Target, small ribosomal subunit protein bS6 from Candidatus Gottesmanbacteria: MRTYELMVVAKPDFPVDDEARRKSLVQDLVGEGVSVDTISVVGKKRLAYEIKKQTEGVYLLATLTGQSIKNAEIQKRANVNASVLRFLLIIKH

Starting antibody Fv, heavy chain (HC) and light chain (LC) variable domains: VH: EVKLVESGGGLVKLGGSLKLSCAASGFTFSKYVMSWVRQTPEKRLELVAAINPDGSSTYYPDTVKGLFTISRDNAKNTLYLQMSRLKSEDTALYYCTRYEVLGGFLITIYYWGQGTSVTVSS VL: DIVLTQSTSSLSASLGDRVTITCRASQDIYNFLSWYQQRPDGTVKLLIYYSDLLLSGVPSRFSGSGSGTDYSLTITNLEQEDIATYFCQQSVDNDGFTFGGGTKLEIK

This is the structural model for those sequences.
């Protein structure tokens, strides 16, 4: 088991105050075999340039535990999720 | 190679005005967020202005809002800072800087010029 | 505004030493922290972004760590070229990032 950080940038209209919606967004990206340990709302930030016609995004920082979380698997799921603008996966341990 | 060259600094009287320029080369200027960062005589660094790629959006801290104006000429690859009603606390070394997107969306200052010195005297 | 405090303004060490420079934020900055090196000639260079991601071309003796409000820069095997002032900078909000007060490193 390894620990990871996942930064997710969601569309500015994402209902970030809804804990269940935050958790389902992250869980959908990382898949069923990954424990989503914490999710912090960083906040809404103005983007330096448009992403999917958005000039702002809502930043979420998640901590994860899993066996082998692959960047390519998250990218596939992000590509089909209209609420997700960007993500960054970092291996912690 | 990315190059940022500031000019237009000098000695200016209290309440005066000065326009700084930054000549940019080695990259597609119109694609990047540009900014001005100053360093005071006490060596403190402070962001004083930023401007998005097409010039349609700007940022200023409260300390200079209404007094400084950042602008850009994308045809000339030049960034400007118009400073007005200068105060002694505006004495600083002024750096032209370029933001970079790292890791796909992490925005920070990456390239710094050599700076141009502004001294405000009574 | 998010205030960054570098509690040590000046630090003296010997060649080959290991030093740690700290930066504390007034609120959580979610790893949105960068470290800059300013050499005596005024040249400023980015070393580390996102708390611990080392820029390409920066010597591996530089490393970053931390999370939340507490961050640090560690330099091992100090060399003469490491004489500089080191600044932390937060980028939580693109509209108002701020810098720490700097830590001047001198080699004895």

The site lay across the target's strands and adjoining loops. It combined hydrophobic side chains, including Met7, Val9, Val42, Tyr59, Leu88 and Ile90, with charged ones such as Glu5, Lys45, Arg46, Arg86 and Lys92. In the starting design, CDR-H3 rested HC Phe105 on the strands, and HC Val101 and Ile107 on the target loop at Tyr49 and Ala48. LC Tyr30, Phe32 and Tyr50 added aromatic packing. LC Asn31 hydrogen-bonded to target Glu5, LC Asp52 paired with target Lys92, and CDR-L3 made hydrogen bonds to target Lys45 and Arg46. Numbering is sequential along each chain, not by an antibody scheme.

All structures and outcomes here were computed, and none was measured in an assay. Each trial made a substitution in the reference, meaning the best design so far, and was judged against it.

In trial 1, what happened with HC L106M was that predicted binding went down. Leu106, in CDR-H3, had only grazed target Leu88, yet the methionine variant could not be placed with confidence. The branched leucine may have helped shape the loop in a way that a more flexible chain could not.

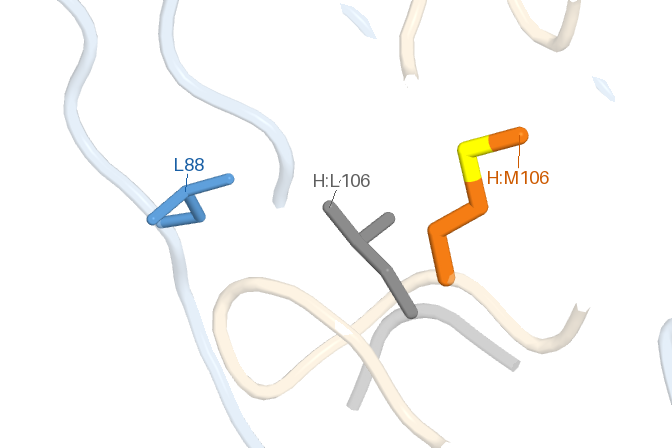
HC L106M beside target Leu88, with the old side chain in gray, the new one in orange and the target residue in blue. Only one of the repeated predictions is pictured each time, with dashes for its possible hydrogen bonds; some don't hold up in repeat predictions, and the text doesn't count them.

For trial 2, LC V92E, the computed call was better. Val92, in CDR-L3, had hydrogen-bonded through its backbone to target Lys45. Glutamate kept that bond and added a salt bridge to the same lysine, which apparently outweighed the loss of the bond between the LC Ser91 backbone and target Lys45. This design became the reference.

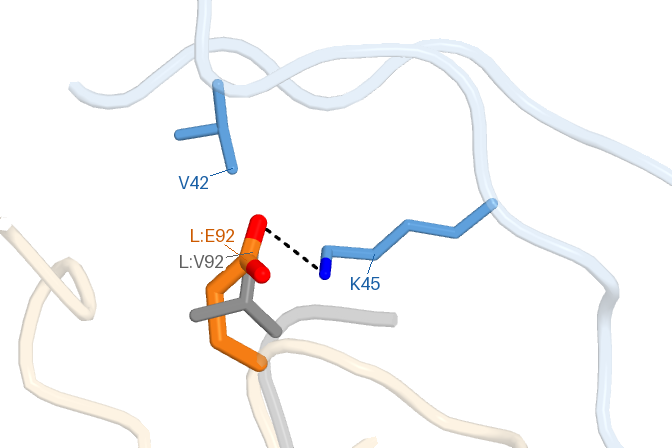
LC V92E with target Val42 and Lys45.

The bottom line on trial 3, LC D95P, was far poorer predicted binding. Asp95, in CDR-L3, had formed a salt bridge with target Arg46. Proline removed the charge and probably constrained the loop backbone as well, and no reliable complex emerged.

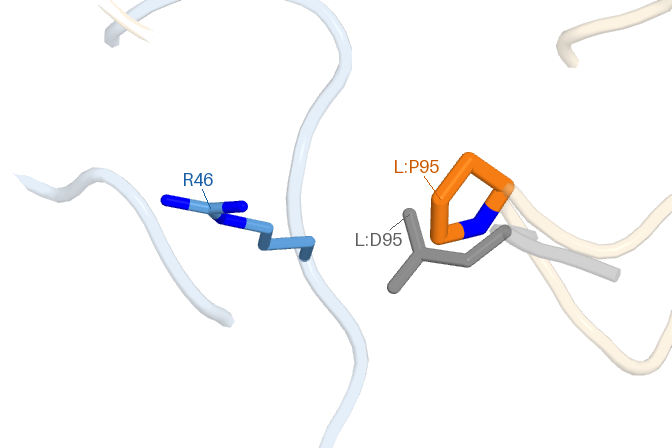
LC D95P with target Arg46.

With HC F105Y in trial 4, predicted binding fell. The CDR-H3 phenylalanine had lain against target Met7, Val9, Tyr59, Arg86, Phe87 and Leu88. The placement of the tyrosine variant was uncertain, but a hydroxyl would plausibly be hard to accommodate in such largely nonpolar surroundings.

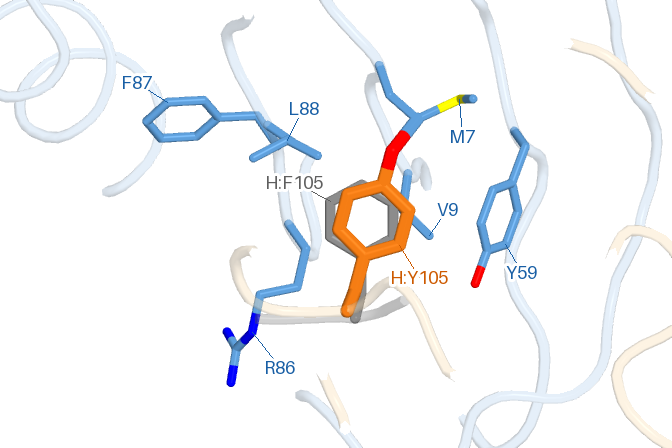
HC F105Y among target Met7, Val9, Tyr59, Arg86, Phe87 and Leu88.

For trial 5, HC L106W, the predicted call was far worse. Leucine's marginal contact with target Leu88 gave way to a model with no dependable binding mode. The bulky indole may have crowded CDR-H3, though the contacts did not establish this.

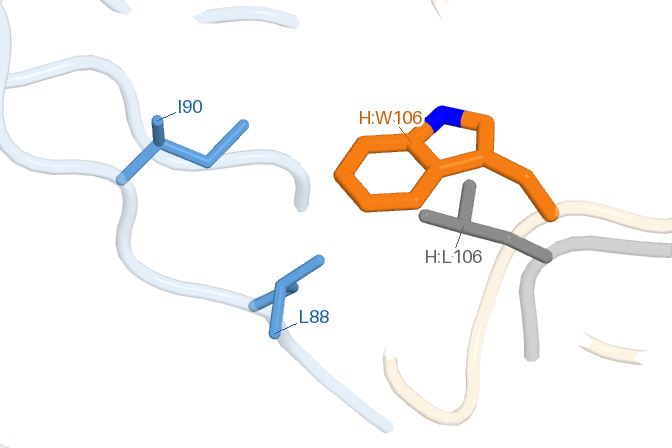
HC L106W with target Leu88 and Ile90.

The bottom line on trial 6, LC F32Y, was much weaker modelled binding. Phe32, in CDR-L1, had packed against target Met7, Lys45 and Tyr59, and the variant could not be positioned reliably. The ring probably sat where an added hydroxyl lacked either room or a partner.

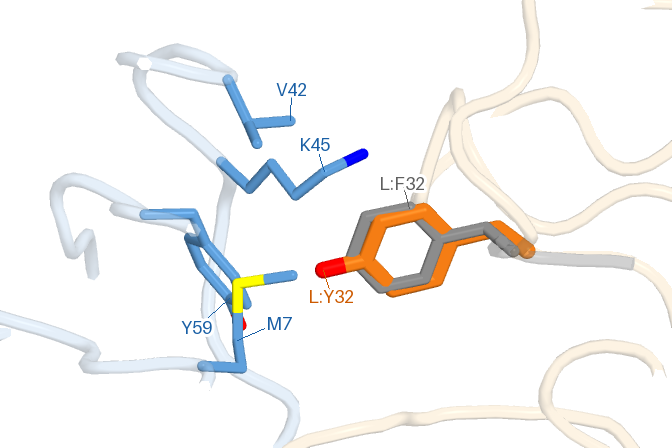
LC F32Y with target Met7, Val42, Lys45 and Tyr59.

What happened with HC G103N in trial 7 was that predicted binding rose sharply. Glycine and asparagine at this CDR-H3 position both just brushed target Leu88, so the contacts did not explain the gain. One possibility was that replacing a flexible glycine steadied the loop. The substitution joined LC V92E in the reference.

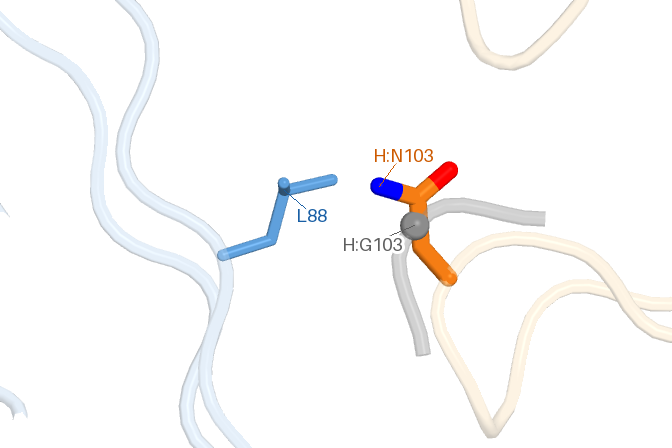
HC G103N with target Leu88.

For trial 8, LC S91D, the computed call was worse. Ser91, in CDR-L3, had no persistent target contact in the reference, and aspartate only skimmed target Lys45. With LC Glu92 already paired to that lysine, another acid may have paid for shedding water while gaining little in return.

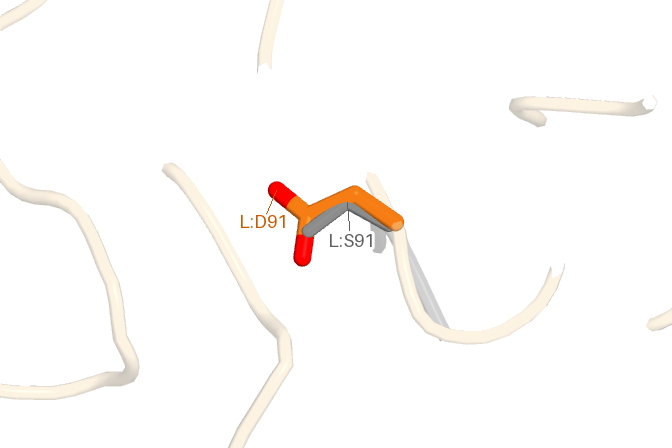
LC S91D, with no target residue near enough to draw.

The bottom line on trial 9, LC E92F, was improved predicted binding. Phenylalanine gave up the salt bridge to target Lys45, kept the backbone hydrogen bond to it, and packed against target Val42. Both glutamate and phenylalanine had thus added an interaction that valine lacked, and the hydrophobic one seemed to be worth more. The reference now carried HC G103N + LC V92F relative to the start.

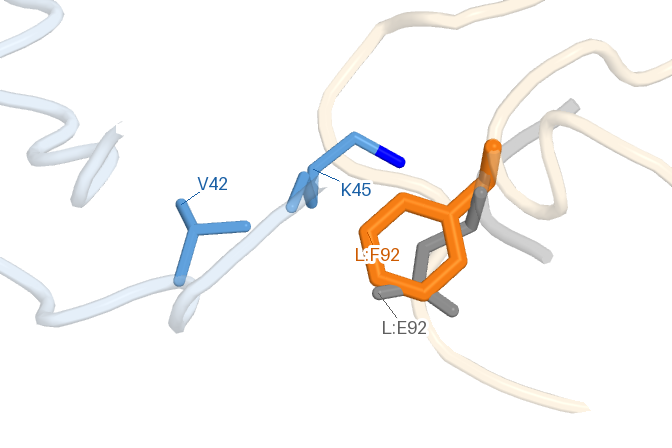
LC E92F with target Val42 and Lys45.

With LC D95Q in trial 10, predicted binding dropped steeply. The salt bridge to target Arg46 was replaced by faint contact with target Arg46 and Leu47, and the antibody shifted. HC Val101 left target Ala48 and Tyr49, and HC Gly104 lost its backbone hydrogen bond to that tyrosine. Instead, HC Leu102 met target Leu88, HC Asn103 bonded to the backbone of target Phe87, and HC Phe105 packed against the same residue. Together with the proline result, this suggested that the negative charge mattered.

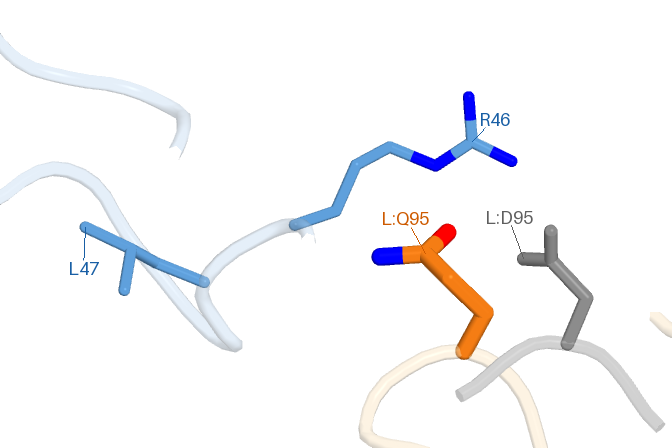
LC D95Q with target Arg46 and Leu47.

For trial 11, HC Y59H, the predicted call was far worse. Neither residue at this CDR-H2 position held a lasting contact with the target. The antibody nevertheless shifted as in trial 10, with CDR-H3 trading contacts at target Ala48 and Tyr49 for others at Phe87 and Leu88. The effect was presumably indirect, perhaps through lost support for the neighboring binding loops.

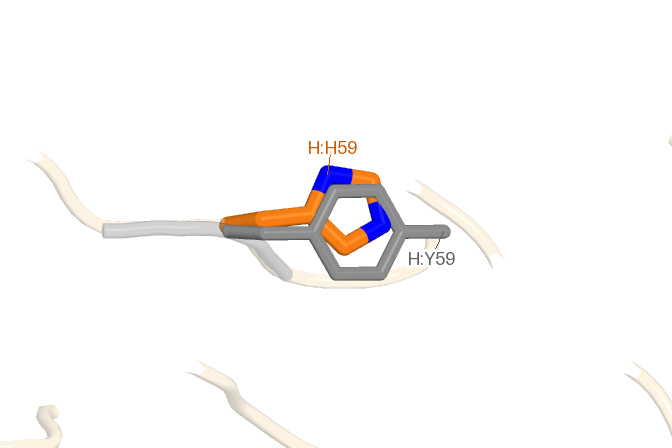
HC Y59H, with the old binder laid onto the new pose and no target residue near enough to draw.

The bottom line on trial 12, HC L106Y, was far poorer computed binding. Tyrosine lost even leucine's light touch on target Leu88. HC Gly104 also lost its bond to target Tyr49, and HC Phe105 came away from target Val9 and Tyr59. With methionine and tryptophan also disfavored, leucine's likely role was to keep its CDR-H3 neighbors in position.

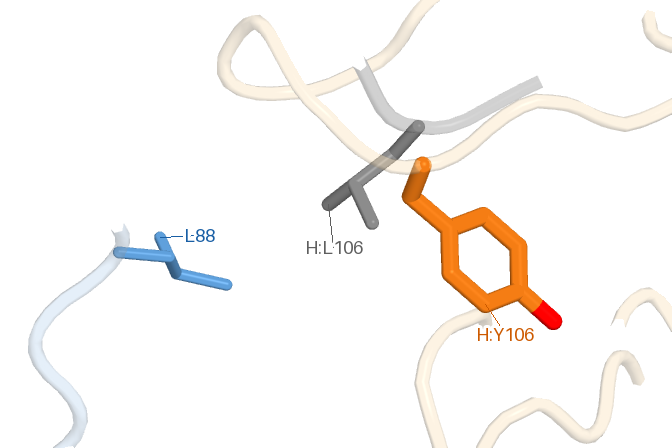
HC L106Y with target Leu88.

What happened with LC N31R in trial 13 was that predicted binding went down a long way. In CDR-L1, asparagine's hydrogen bond to target Glu5 became a salt bridge. However, the antibody shifted, with the same exchange of CDR-H3 contacts as in trials 10 and 11. Fitting the longer arginine may have cost more across the interface than the charge pair returned.

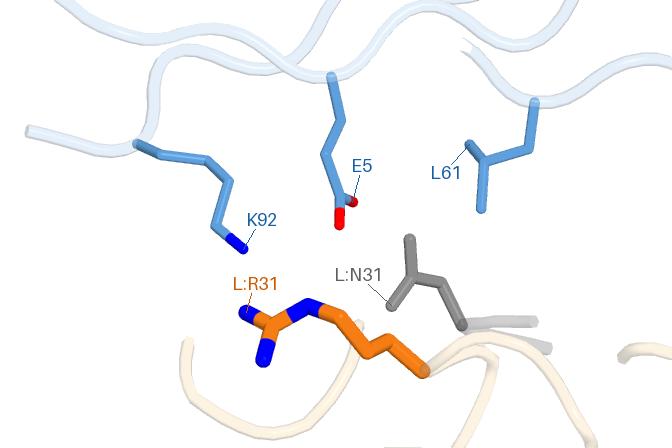
LC N31R with target Glu5, Leu61 and Lys92.

For trial 14, LC F92A, the computed call was worse. Phenylalanine's packing on target Val42 and its backbone bond to target Lys45 disappeared. The antibody took up a different pose, in which the alanine backbone hydrogen-bonded with the backbone of target Asn71 and Ala72. A methyl group was probably too small to help hold CDR-L3 at the original site.

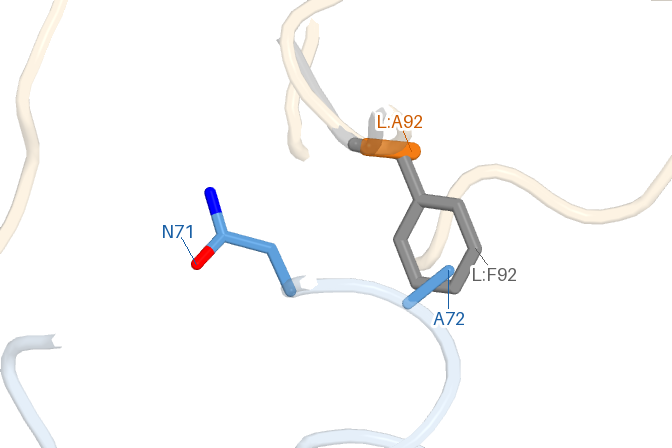
LC F92A with target Asn71 and Ala72, the old binder laid onto the new pose.

The bottom line on trial 15, LC L53D, was much poorer predicted binding. Leu53, in CDR-L2, had rested against target Leu88 and Ile90, and the aspartate variant gave no trustworthy pose. A carboxylate was likely a poor match for those aliphatic side chains, which could offer it neither a countercharge nor a hydrogen bond.

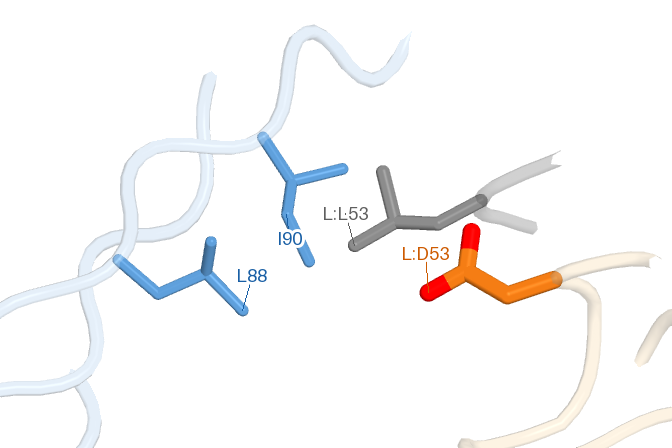
LC L53D with target Leu88 and Ile90.

With HC G104Y in trial 16, modelled binding declined. The backbone of this CDR-H3 glycine had hydrogen-bonded to target Tyr49 and Arg86. Tyrosine kept the first bond but replaced the second with packing against the arginine. The ring apparently did not repay the lost bond, which may have depended on glycine's small size or backbone freedom.

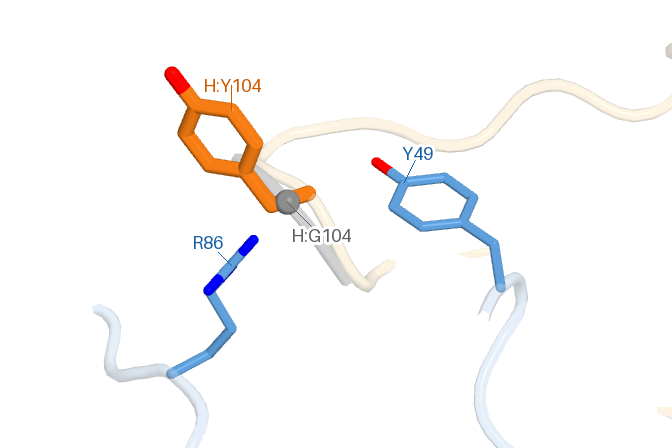
HC G104Y with target Tyr49 and Arg86.

For trial 17, HC F105Y again but in the updated reference, the predicted call was far worse. Tyrosine kept contact with target Arg86 and Leu88 but lost Met7, Val9 and Tyr59. New packing of HC Leu106 on target Leu88 and a hydrogen bond from LC Tyr50 to target Glu5 did not compensate. This supported the inference that the hydroxyl kept the ring from seating in the hydrophobic patch.

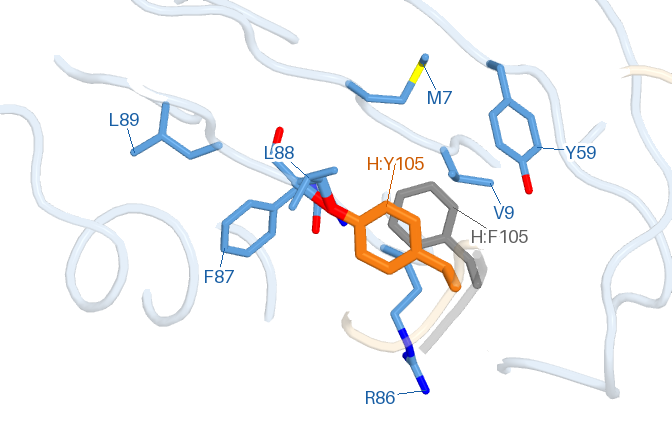
HC F105Y among target Met7, Val9, Tyr59, Arg86, Phe87, Leu88 and Leu89.

The bottom line on trial 18, HC F105R, was far weaker predicted binding. Where phenylalanine had packed against target Met7, Val9, Tyr59, Arg86 and Leu88, arginine yielded no convincing arrangement. It would have brought a positive charge onto a mostly nonpolar surface beside target Arg86, a likely reason for the loss.

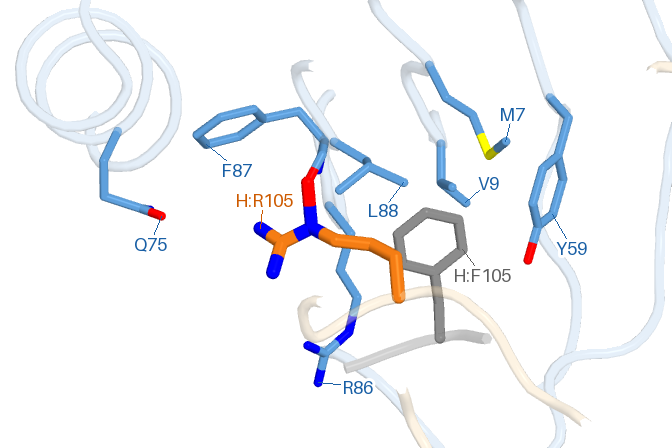
HC F105R among target Met7, Val9, Tyr59, Gln75, Arg86, Phe87 and Leu88.

The best design overall was the reference set in trial 9, HC G103N + LC V92F. It was predicted to bind far better than the start, and its interface was modelled with confidence.

Final design: VH: EVKLVESGGGLVKLGGSLKLSCAASGFTFSKYVMSWVRQTPEKRLELVAAINPDGSSTYYPDTVKGLFTISRDNAKNTLYLQMSRLKSEDTALYYCTRYEVLNGFLITIYYWGQGTSVTVSS VL: DIVLTQSTSSLSASLGDRVTITCRASQDIYNFLSWYQQRPDGTVKLLIYYSDLLLSGVPSRFSGSGSGTDYSLTITNLEQEDIATYFCQQSFDNDGFTFGGGTKLEIK

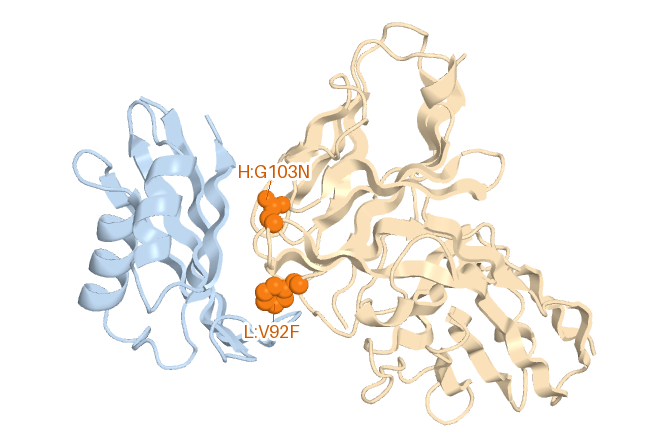
The whole final complex, with the target in pale blue, the binder in pale orange and the side chains that differ from the start as orange spheres.

The predictions favored a binder that covered the target's hydrophobic strand surface with aromatic and aliphatic side chains. HC Phe105 sat on target Met7, Val9, Tyr59, Arg86 and Leu88, and LC Phe32 on target Met7 and Tyr59, with phenylalanine preferred to tyrosine at both positions. LC Leu53 gave target Leu88 and Ile90 a nonpolar partner. At LC 92, a phenylalanine reaching target Val42 did best, ahead of a glutamate paired with target Lys45. HC Val101 and Ile107 and LC Tyr30 and Tyr50 completed the packing but were not varied.

Around that patch, the predictions favored aspartate at LC 95 facing target Arg46 and the short asparagine at LC 31 facing target Glu5. LC Asp52 and Asn94, also unvaried, kept their links to target Lys92 and the Arg46 backbone. CDR-H3 did best with HC Asn103, which lay against target Leu88 in the final model, HC Gly104 for its backbone bonds, and HC Leu106. The changes to avoid were hydroxyls or charges on the hydrophobic patch, an extra acid at LC 91, a long side chain at LC 31, a very small one at LC 92, and loss of the charge at LC 95. Little or no target contact did not make a position safe to change, as HC Leu106 and HC Tyr59 showed.